# A nanobody against a Cna B-type domain protein

The target was a Cna B-type domain-containing protein from Bacilli, possibly only part of the full chain. The nanobody's site spanned several β-strands and their adjoining loops. Structures and changes in binding alike were computed, not measured at the bench.

Target sequence: ANGKEIVYTVTENAVEGYTTTYDKYNITNSYTPGQTSLTVTKAWDDKDNQDGKRPEAIQVQLYANDQKSGEVVTLTAANKWTHTWTGLAKKANKKDIVYTVKEVSKVEGYTTTVGTVENGNVTITNTYKPSTTSIKVNKVWKDKDNQDGLRPTSITINLLADGEVVKTETITPNADGDWSHTFTDLPEY

Starting nanobody: DVQLVESGGGLVQPGGSLRLSCAASGFTFSDYNMGWFRQAPGKEREFIGAIEKDDDIIYYAVSEKGRFTISRDNSKNTLYLQMNSLRPEDTAVYYCAADNRIAIHPKRLSDADYWGQGTLVTVSS

Predicted structure:
Amino acid sequence: ANGKEIVYTVTENAVEGYTTTYDKYNITNSYTPGQTSLTVTKAWDDKDNQDGKRPEAIQVQLYANDQKSGEVVTLTAANKWTHTWTGLAKKANKKDIVYTVKEVSKVEGYTTTVGTVENGNVTITNTYKPSTTSIKVNKVWKDKDNQDGLRPTSITINLLADGEVVKTETITPNADGDWSHTFTDLPEY
Amino acid sequence: DVQLVESGGGLVQPGGSLRLSCAASGFTFSDYNMGWFRQAPGKEREFIGAIEKDDDIIYYAVSEKGRFTISRDNSKNTLYLQMNSLRPEDTAVYYCAADNRIAIHPKRLSDADYWGQGTLVTVSS
Repeated sequence: ANGKEIVYTVTENAVEGYTTTYDKYNITNSYTPGQTSLTVTKAWDDKDNQDGKRPEAIQVQLYANDQKSGEVVTLTAANKWTHTWTGLAKKANKKDIVYTVKEVSKVEGYTTTVGTVENGNVTITNTYKPSTTSIKVNKVWKDKDNQDGLRPTSITINLLADGEVVKTETITPNADGDWSHTFTDLPEY
Repeated sequence: DVQLVESGGGLVQPGGSLRLSCAASGFTFSDYNMGWFRQAPGKEREFIGAIEKDDDIIYYAVSEKGRFTISRDNSKNTLYLQMNSLRPEDTAVYYCAADNRIAIHPKRLSDADYWGQGTLVTVSS
């Protein structure tokens, strides 16, 4: 128009999720797949290693949809019992990838629990359970089957640990006439 | 034929305790992760916790707060849920589920291969 050479250019209406670039009349749409991260923290519920049974290291393995992802990671006090996997793909084959962290090592004397993933964070907690025991007390009456009627309707017993009273219970007979009581959850050491 | 059968539900007062059992048959019990879910009326099914097949590692929902204990006895093909300090909001149908994945994730266990029929727990005074 007006004797001037017409300048033609091209544009593309935006495509959600894509970045559009132009080289002359060539249009390239580029997609960057979403990424995520996961942080694992090992927590110890052992009264600050009271019994000295805490290992110096534990090992964890990341899984993506039941497949090992990367190498085993070692958690220690030096790395504050934590690790973060970054740059993890969010999806494969148009479906969300489910990331799971599994502790590979077994720690003697601890019960392991795993919390849910919250904001890319998962905590594995090892709880130390000291050995416990129980004691059953049986009361026997040698009074010729309560011949004189002097037997009380209840008695009070004391459990002593190393000479100190730690529990006191009042006992009555059960429906079968048995006078017994079981003290449970007693520390063994 | 695979079956998971829950039992032990019933009516209990607030503050009370119940022990639920999930008896399994028709598959090798020790090869499966086992989990508990519950569904209150009008609510979505909720993950409670699960126990791994190989190492008895236990997964609990964050809101569980330590009132429930999960265990399994492979010799009896039975999964257990010990519920203590029960509250009215614990009223629900409780389900067990099983899958054989390598590791437990609540989202994947919610799509488990095998589910029980459920047992009703009612917490009411």

Numbering is sequential along each chain and follows no antibody scheme. Residues are the binder's unless marked as the target's. At the start, CDR2 lay along the target strand T112–V114, while CDR3 reached target Y63, D66 and V98. Each round made one replacement in the parent, the best design up to that point.

## CDR3 and the surface beneath it

Round 1 made P106H, at a CDR3 proline that only grazed target T116. In terms of predicted binding, this was neither a gain nor a loss, and the parent stayed. The histidine settled against target T116, but that contact apparently added little.

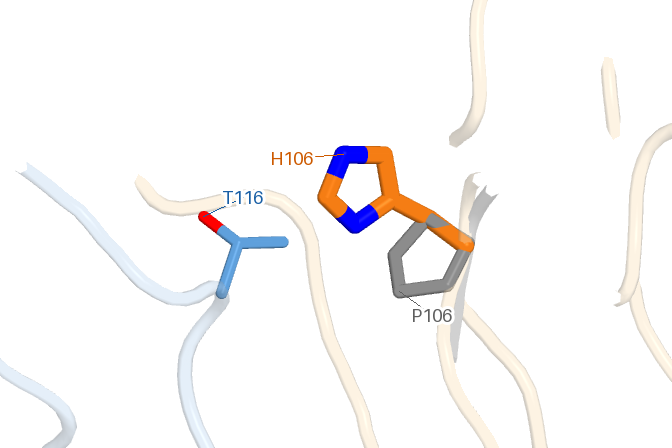
P106H near target T116, with the old side chain gray, the new one orange and target residues blue. Dashes in these pictures mark polar contacts in a single prediction; some don't hold up in repeat predictions, and the text doesn't count them.

Round 2 made A103T, at a CDR3 alanine in light contact with target D66, T100 and K102. The replacement was expected to tighten binding, and it entered the parent. The threonine packed against target Y63 and T100 and hydrogen-bonded to target D66 and T100, with a backbone bond to that aspartate as well. A compact side chain with both a methyl and a hydroxyl probably suited this partly aromatic, partly polar spot, although binder R101 lost its contact with target D66.

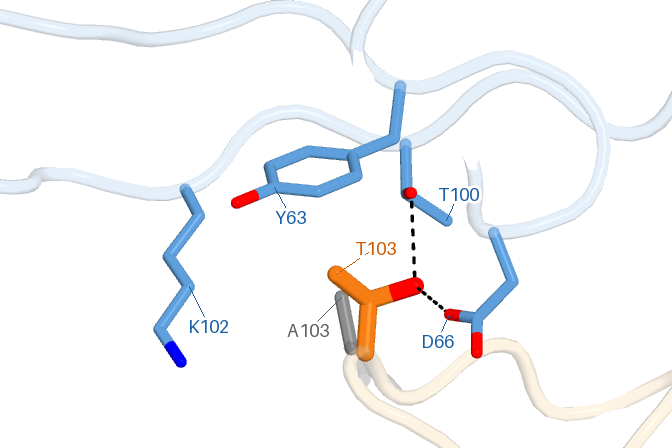
A103T among target Y63, D66, T100 and K102.

Round 3 made H105I, where the CDR3 histidine rested on target V98 and T100. Our model suggested that this greatly hindered recognition, and it was dropped. The variant could not be placed reliably, so its contacts offered no explanation. Isoleucine's shape may have suited the loop poorly.

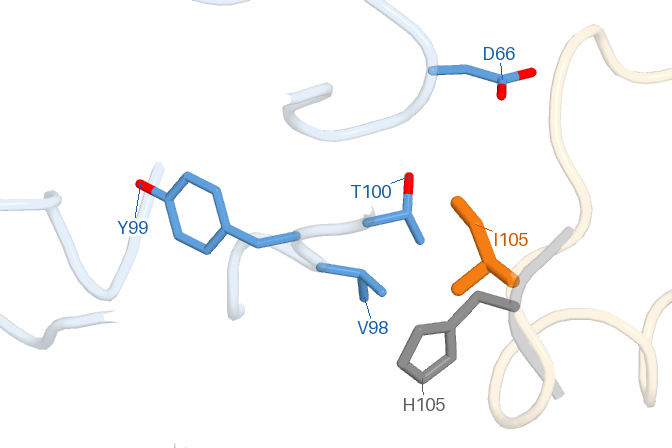
H105I with target D66, V98, Y99 and T100.

Round 4, I102G, removed a CDR3 side chain that lay against target Y63 and D66, at a residue whose backbone also bonded to that aspartate. For predicted binding this was a large step backward, and isoleucine stayed. No dependable pose emerged. Glycine presumably gave up hydrophobic packing on the target tyrosine and loosened the loop.

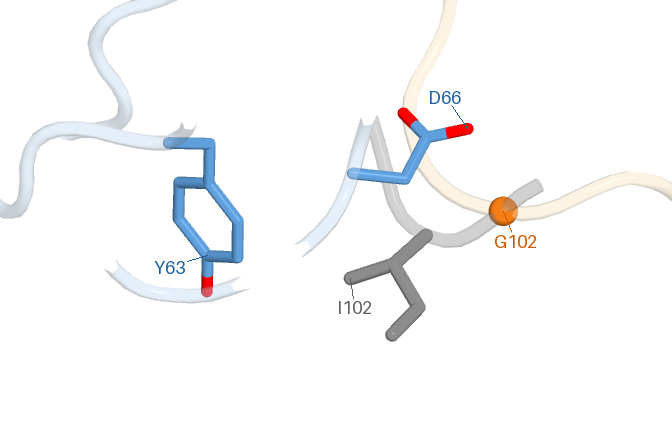
I102G beside target Y63 and D66.

## CDR2 along the target strand

Round 5 made I58P, at a residue that paired backbone to backbone with target T112 and V114. Binding was expected to be far weaker, and the parent was kept. The model found no convincing placement. Proline lacks an amide hydrogen and restricts the backbone, so it probably disrupted the strand pairing.

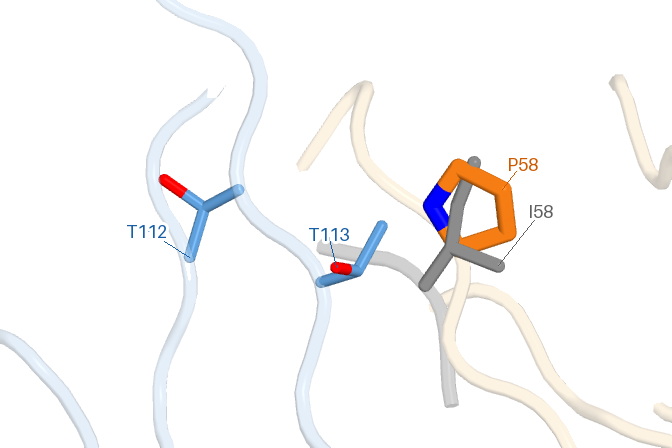
I58P laid onto the parent's pose, with target T112 and T113.

Round 6 made I57D next door, where isoleucine leaned on target T112. Our model suggested that recognition was essentially unaffected, so the parent stood. Aspartate packed on the same threonine, which implied that this contact did not require a hydrophobic side chain.

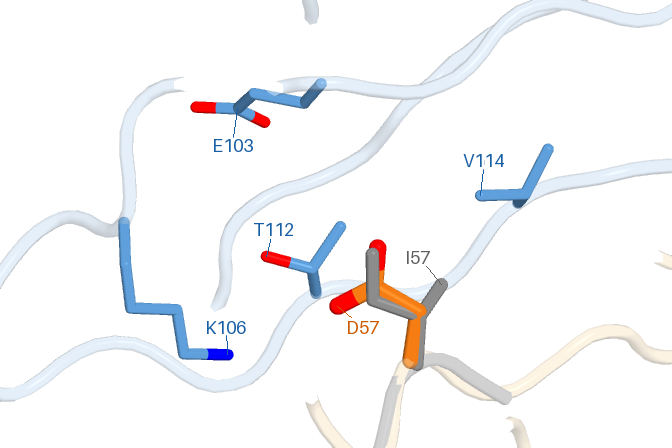
I57D with target E103, K106, T112 and V114.

Round 7, Y59V, replaced a tyrosine that sat against target V114. Predicted binding neither gained nor lost, and tyrosine was retained. Valine only brushed target V114 and T116, so the ring's packing seemed to contribute little.

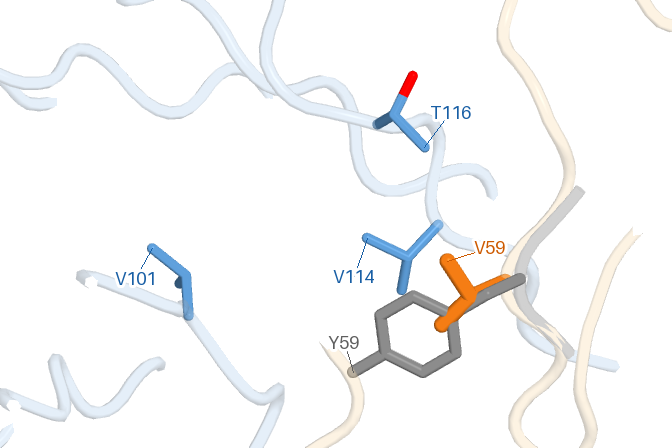
Y59V with target V101, V114 and T116.

## Across CDR3 and CDR2

Round 8 made T103N in CDR3, where threonine packed on target Y63 and T100 and bonded to target D66 and T100. The replacement was expected to weaken binding and was not kept. Its pose was uncertain. Asparagine can also form hydrogen bonds, but its longer reach and lack of a methyl may have matched the site less well.

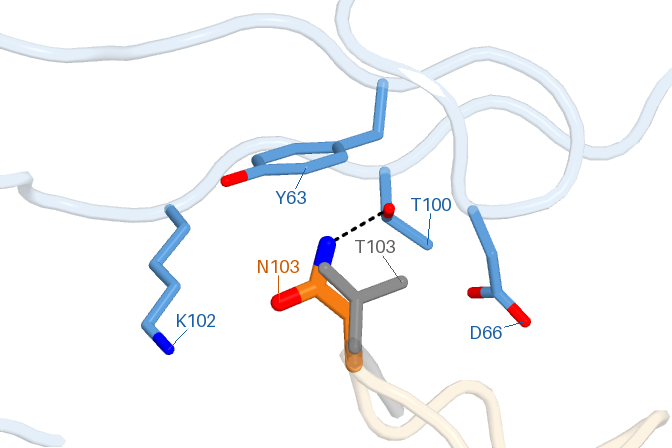
T103N among target Y63, D66, T100 and K102.

Round 9 made I57T, at the CDR2 isoleucine lying on target T112. Our model suggested that this enhanced recognition, and it joined A103T in the parent. Threonine kept the same contact, while framework V62 gained packing on target T116. A small, polar, strand-favoring residue may have seated this segment better, though the local contacts did not explain the gain.

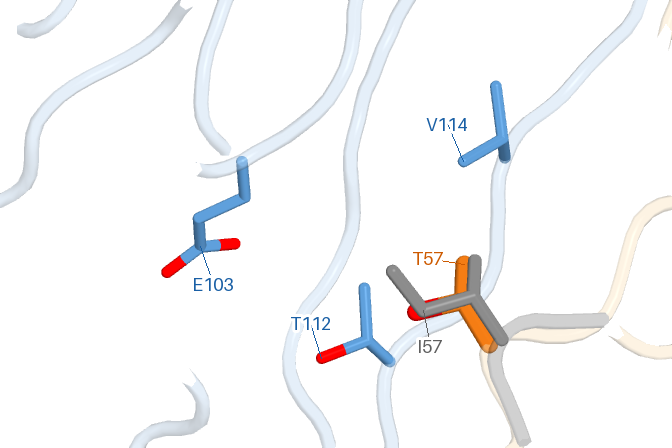
I57T with target E103, T112 and V114.

Round 10 made P106E, at a CDR3 proline that had no persistent target contact in this parent. Predicted binding was about level, and proline stayed. Glutamate found no steady partner either, which probably explained the tolerance. In the framework, Y60 gained a backbone hydrogen bond to target T116 as V62 lost its packing there.

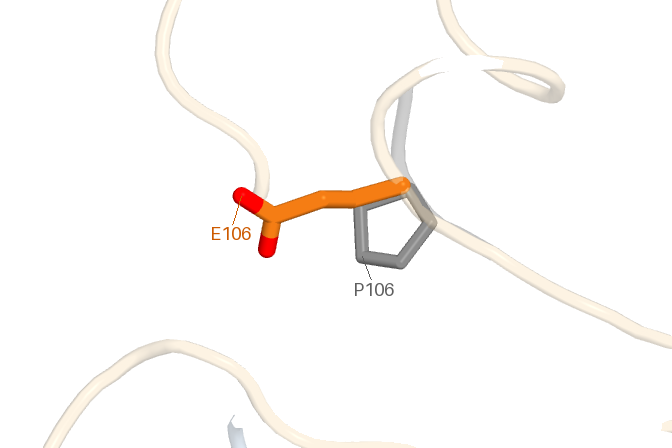
P106E, with no target residue near enough to draw.

Round 11 made H105T, at the CDR3 histidine over target V98 and T100. Binding was expected to be much weaker, so histidine remained. There was no trustworthy pose to inspect. Threonine and isoleucine differ in polarity but both branch at the β-carbon, which pointed to shape as the problem.

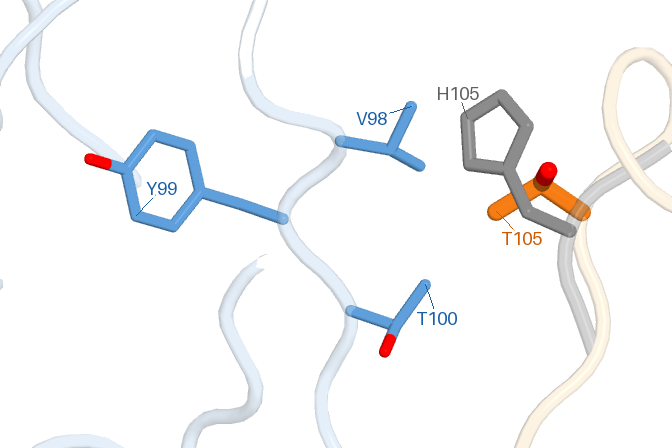
H105T with target V98, Y99 and T100.

## Around target D66 and V98

Round 12 made R108Y, at a CDR3 arginine that packed against target D66 and formed a salt bridge with it. Our model suggested improved recognition, and the replacement was carried forward with A103T and I57T. Tyrosine hydrogen-bonded to the backbone of target D66 and packed on target D66 and V98, while binder R101 regained its contact with the aspartate. A ring spanning both residues may have been worth more than a salt bridge competing with water.

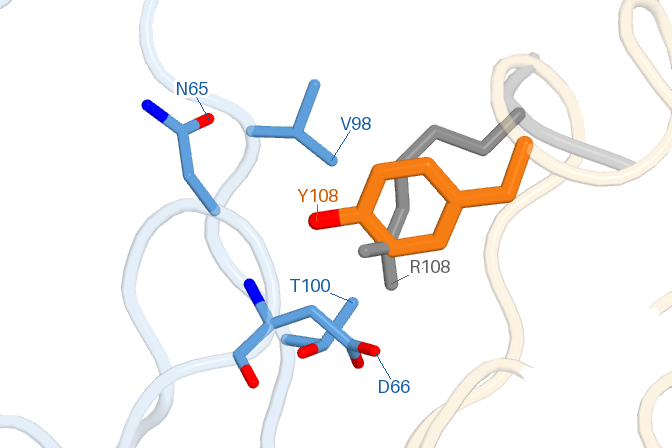
R108Y with target N65, D66, V98 and T100.

Round 13 made H105V, with the parent's histidine still lying across target V98 and T100. In predicted binding this was a large loss, and it was discarded. Valine packed only on target T100, while binder K107 came against target V98. Here was another β-branched residue, which may have strained the loop's conformation.

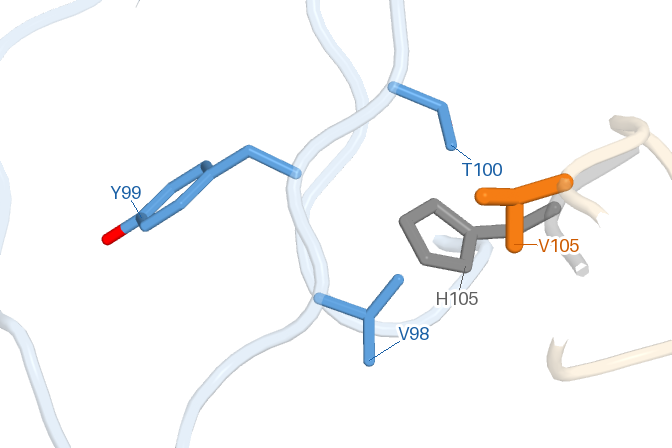
H105V with target V98, Y99 and T100.

Round 14 made T103Y, where threonine now nestled against target Y63, T100 and K102 and kept its bonds to target D66 and T100. Far weaker binding was expected, and the parent stood. The complex could not be modelled with confidence. The ring was probably too bulky for the space that threonine filled.

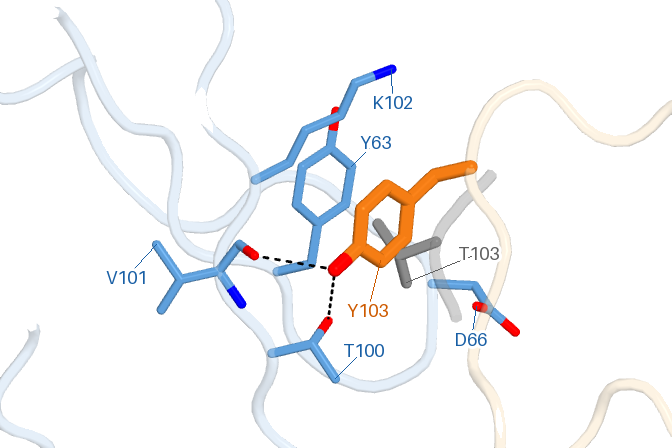
T103Y among target Y63, D66, T100, V101 and K102.

## The paired strand and the CDR3 patch

Round 15 made I58K, at the CDR2 residue whose main chain bonded to target T112 and V114. Our model suggested no real effect on recognition, and isoleucine stayed. Lysine preserved that pairing, although binder Y60 lost its backbone bond to target V114. Set beside the proline result, this argued that the backbone mattered more here than the side chain.

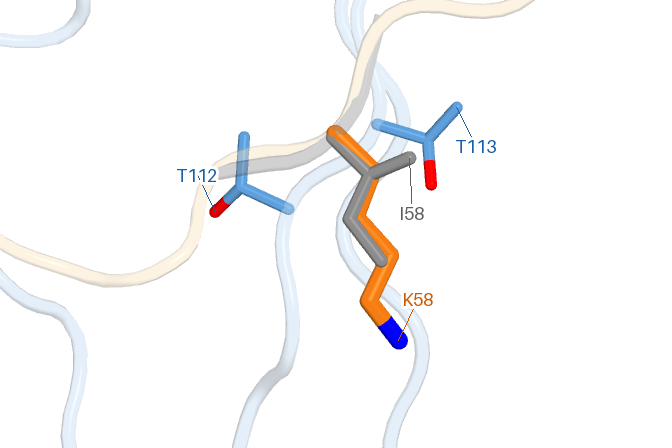
I58K beside target T112 and T113.

Round 16 made H105S, again replacing the ring that covered target V98 and T100. Predicted binding was neither better nor worse, and the parent was unchanged. Serine barely reached those residues, but binder K107 packed on target V98, and target T116 gained packing from framework F47 and a backbone bond from framework Y60. Histidine thus seemed dispensable, perhaps because unbranched serine let the loop keep its shape while other contacts compensated.

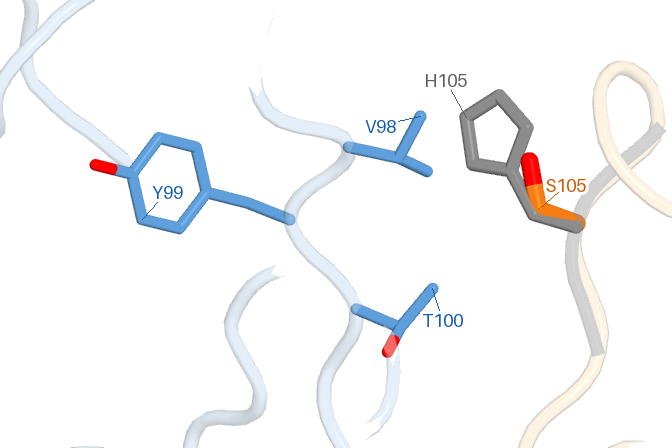
H105S with target V98, Y99 and T100.

Round 17 made T103L, at the threonine held among target Y63, D66, T100 and K102. The replacement was expected to weaken binding greatly and was set aside. No reliable pose was obtained. Leucine is larger and has no hydroxyl, so it likely crowded the site and forfeited the side-chain hydrogen bonds.

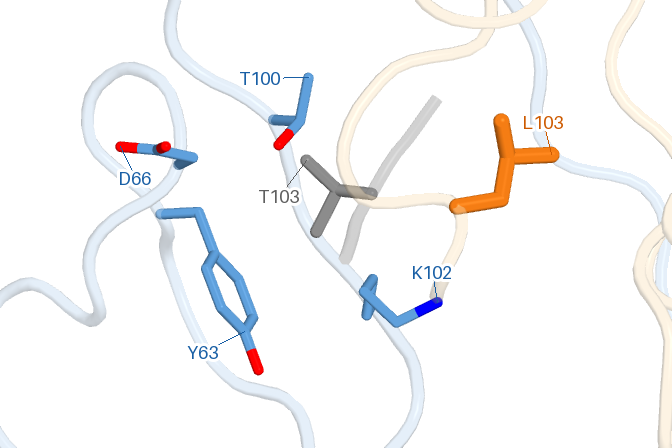
T103L among target Y63, D66, T100 and K102.

Round 18 repeated Y59V in the current parent, whose tyrosine still rested on target V114. Our model again suggested little change in recognition, and tyrosine was kept. Valine skimmed target V114 and T116, while binder F47 gained packing and binder Y60 a backbone bond, both with target T116. The ring appeared optional in either background.

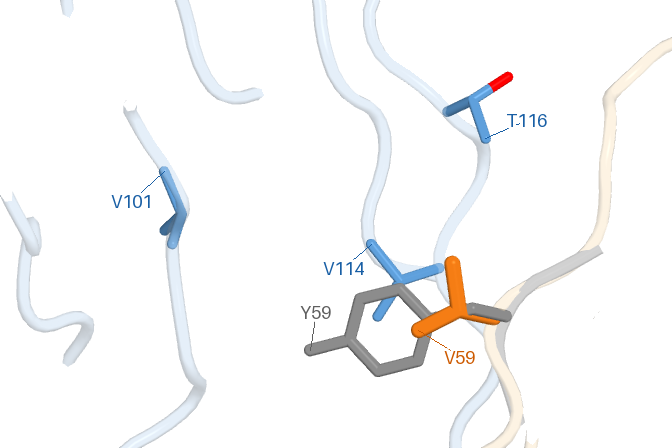
Y59V with target V101, V114 and T116.

## The whole interface

The best design carried I57T, A103T and R108Y. Its predicted binding ranked far above that of the start, and its interface was modelled with moderate confidence. Binder D54 formed a salt bridge with target K102, whose partner in the starting design had been binder E52.

Final nanobody: DVQLVESGGGLVQPGGSLRLSCAASGFTFSDYNMGWFRQAPGKEREFIGAIEKDDDTIYYAVSEKGRFTISRDNSKNTLYLQMNSLRPEDTAVYYCAADNRITIHPKYLSDADYWGQGTLVTVSS

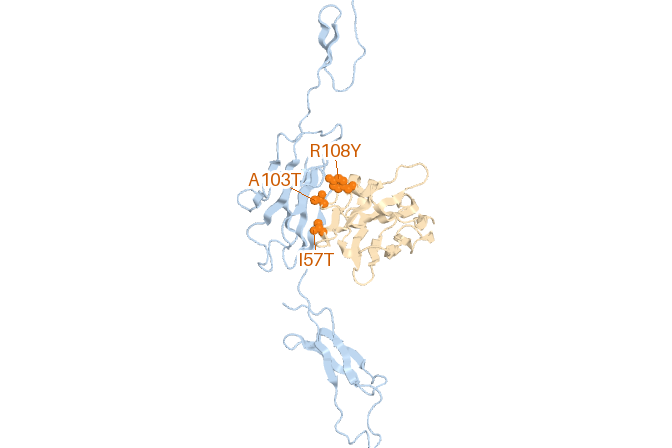
The final complex, with the target pale blue, the binder pale orange and the side chains changed from the start as orange spheres.

Against this target, the predictions favored backbone pairing by CDR2 together with a closely fitted CDR3. Along the target strand T112–V114, binder position 58 needed a backbone able to pair, which isoleucine and lysine both supplied. Threonine was the best residue tried at 57, while the replacements at 59, and at 106 in CDR3, made little difference.

Over target Y63, D66, V98 and T100, the predictions favored hydrophobic packing from I102, a compact hydrogen-bonding threonine at 103, histidine or serine at 105, and tyrosine over arginine at 108. They argued against proline at 58, glycine at 102, side chains larger than threonine at 103, and β-branched residues at 105.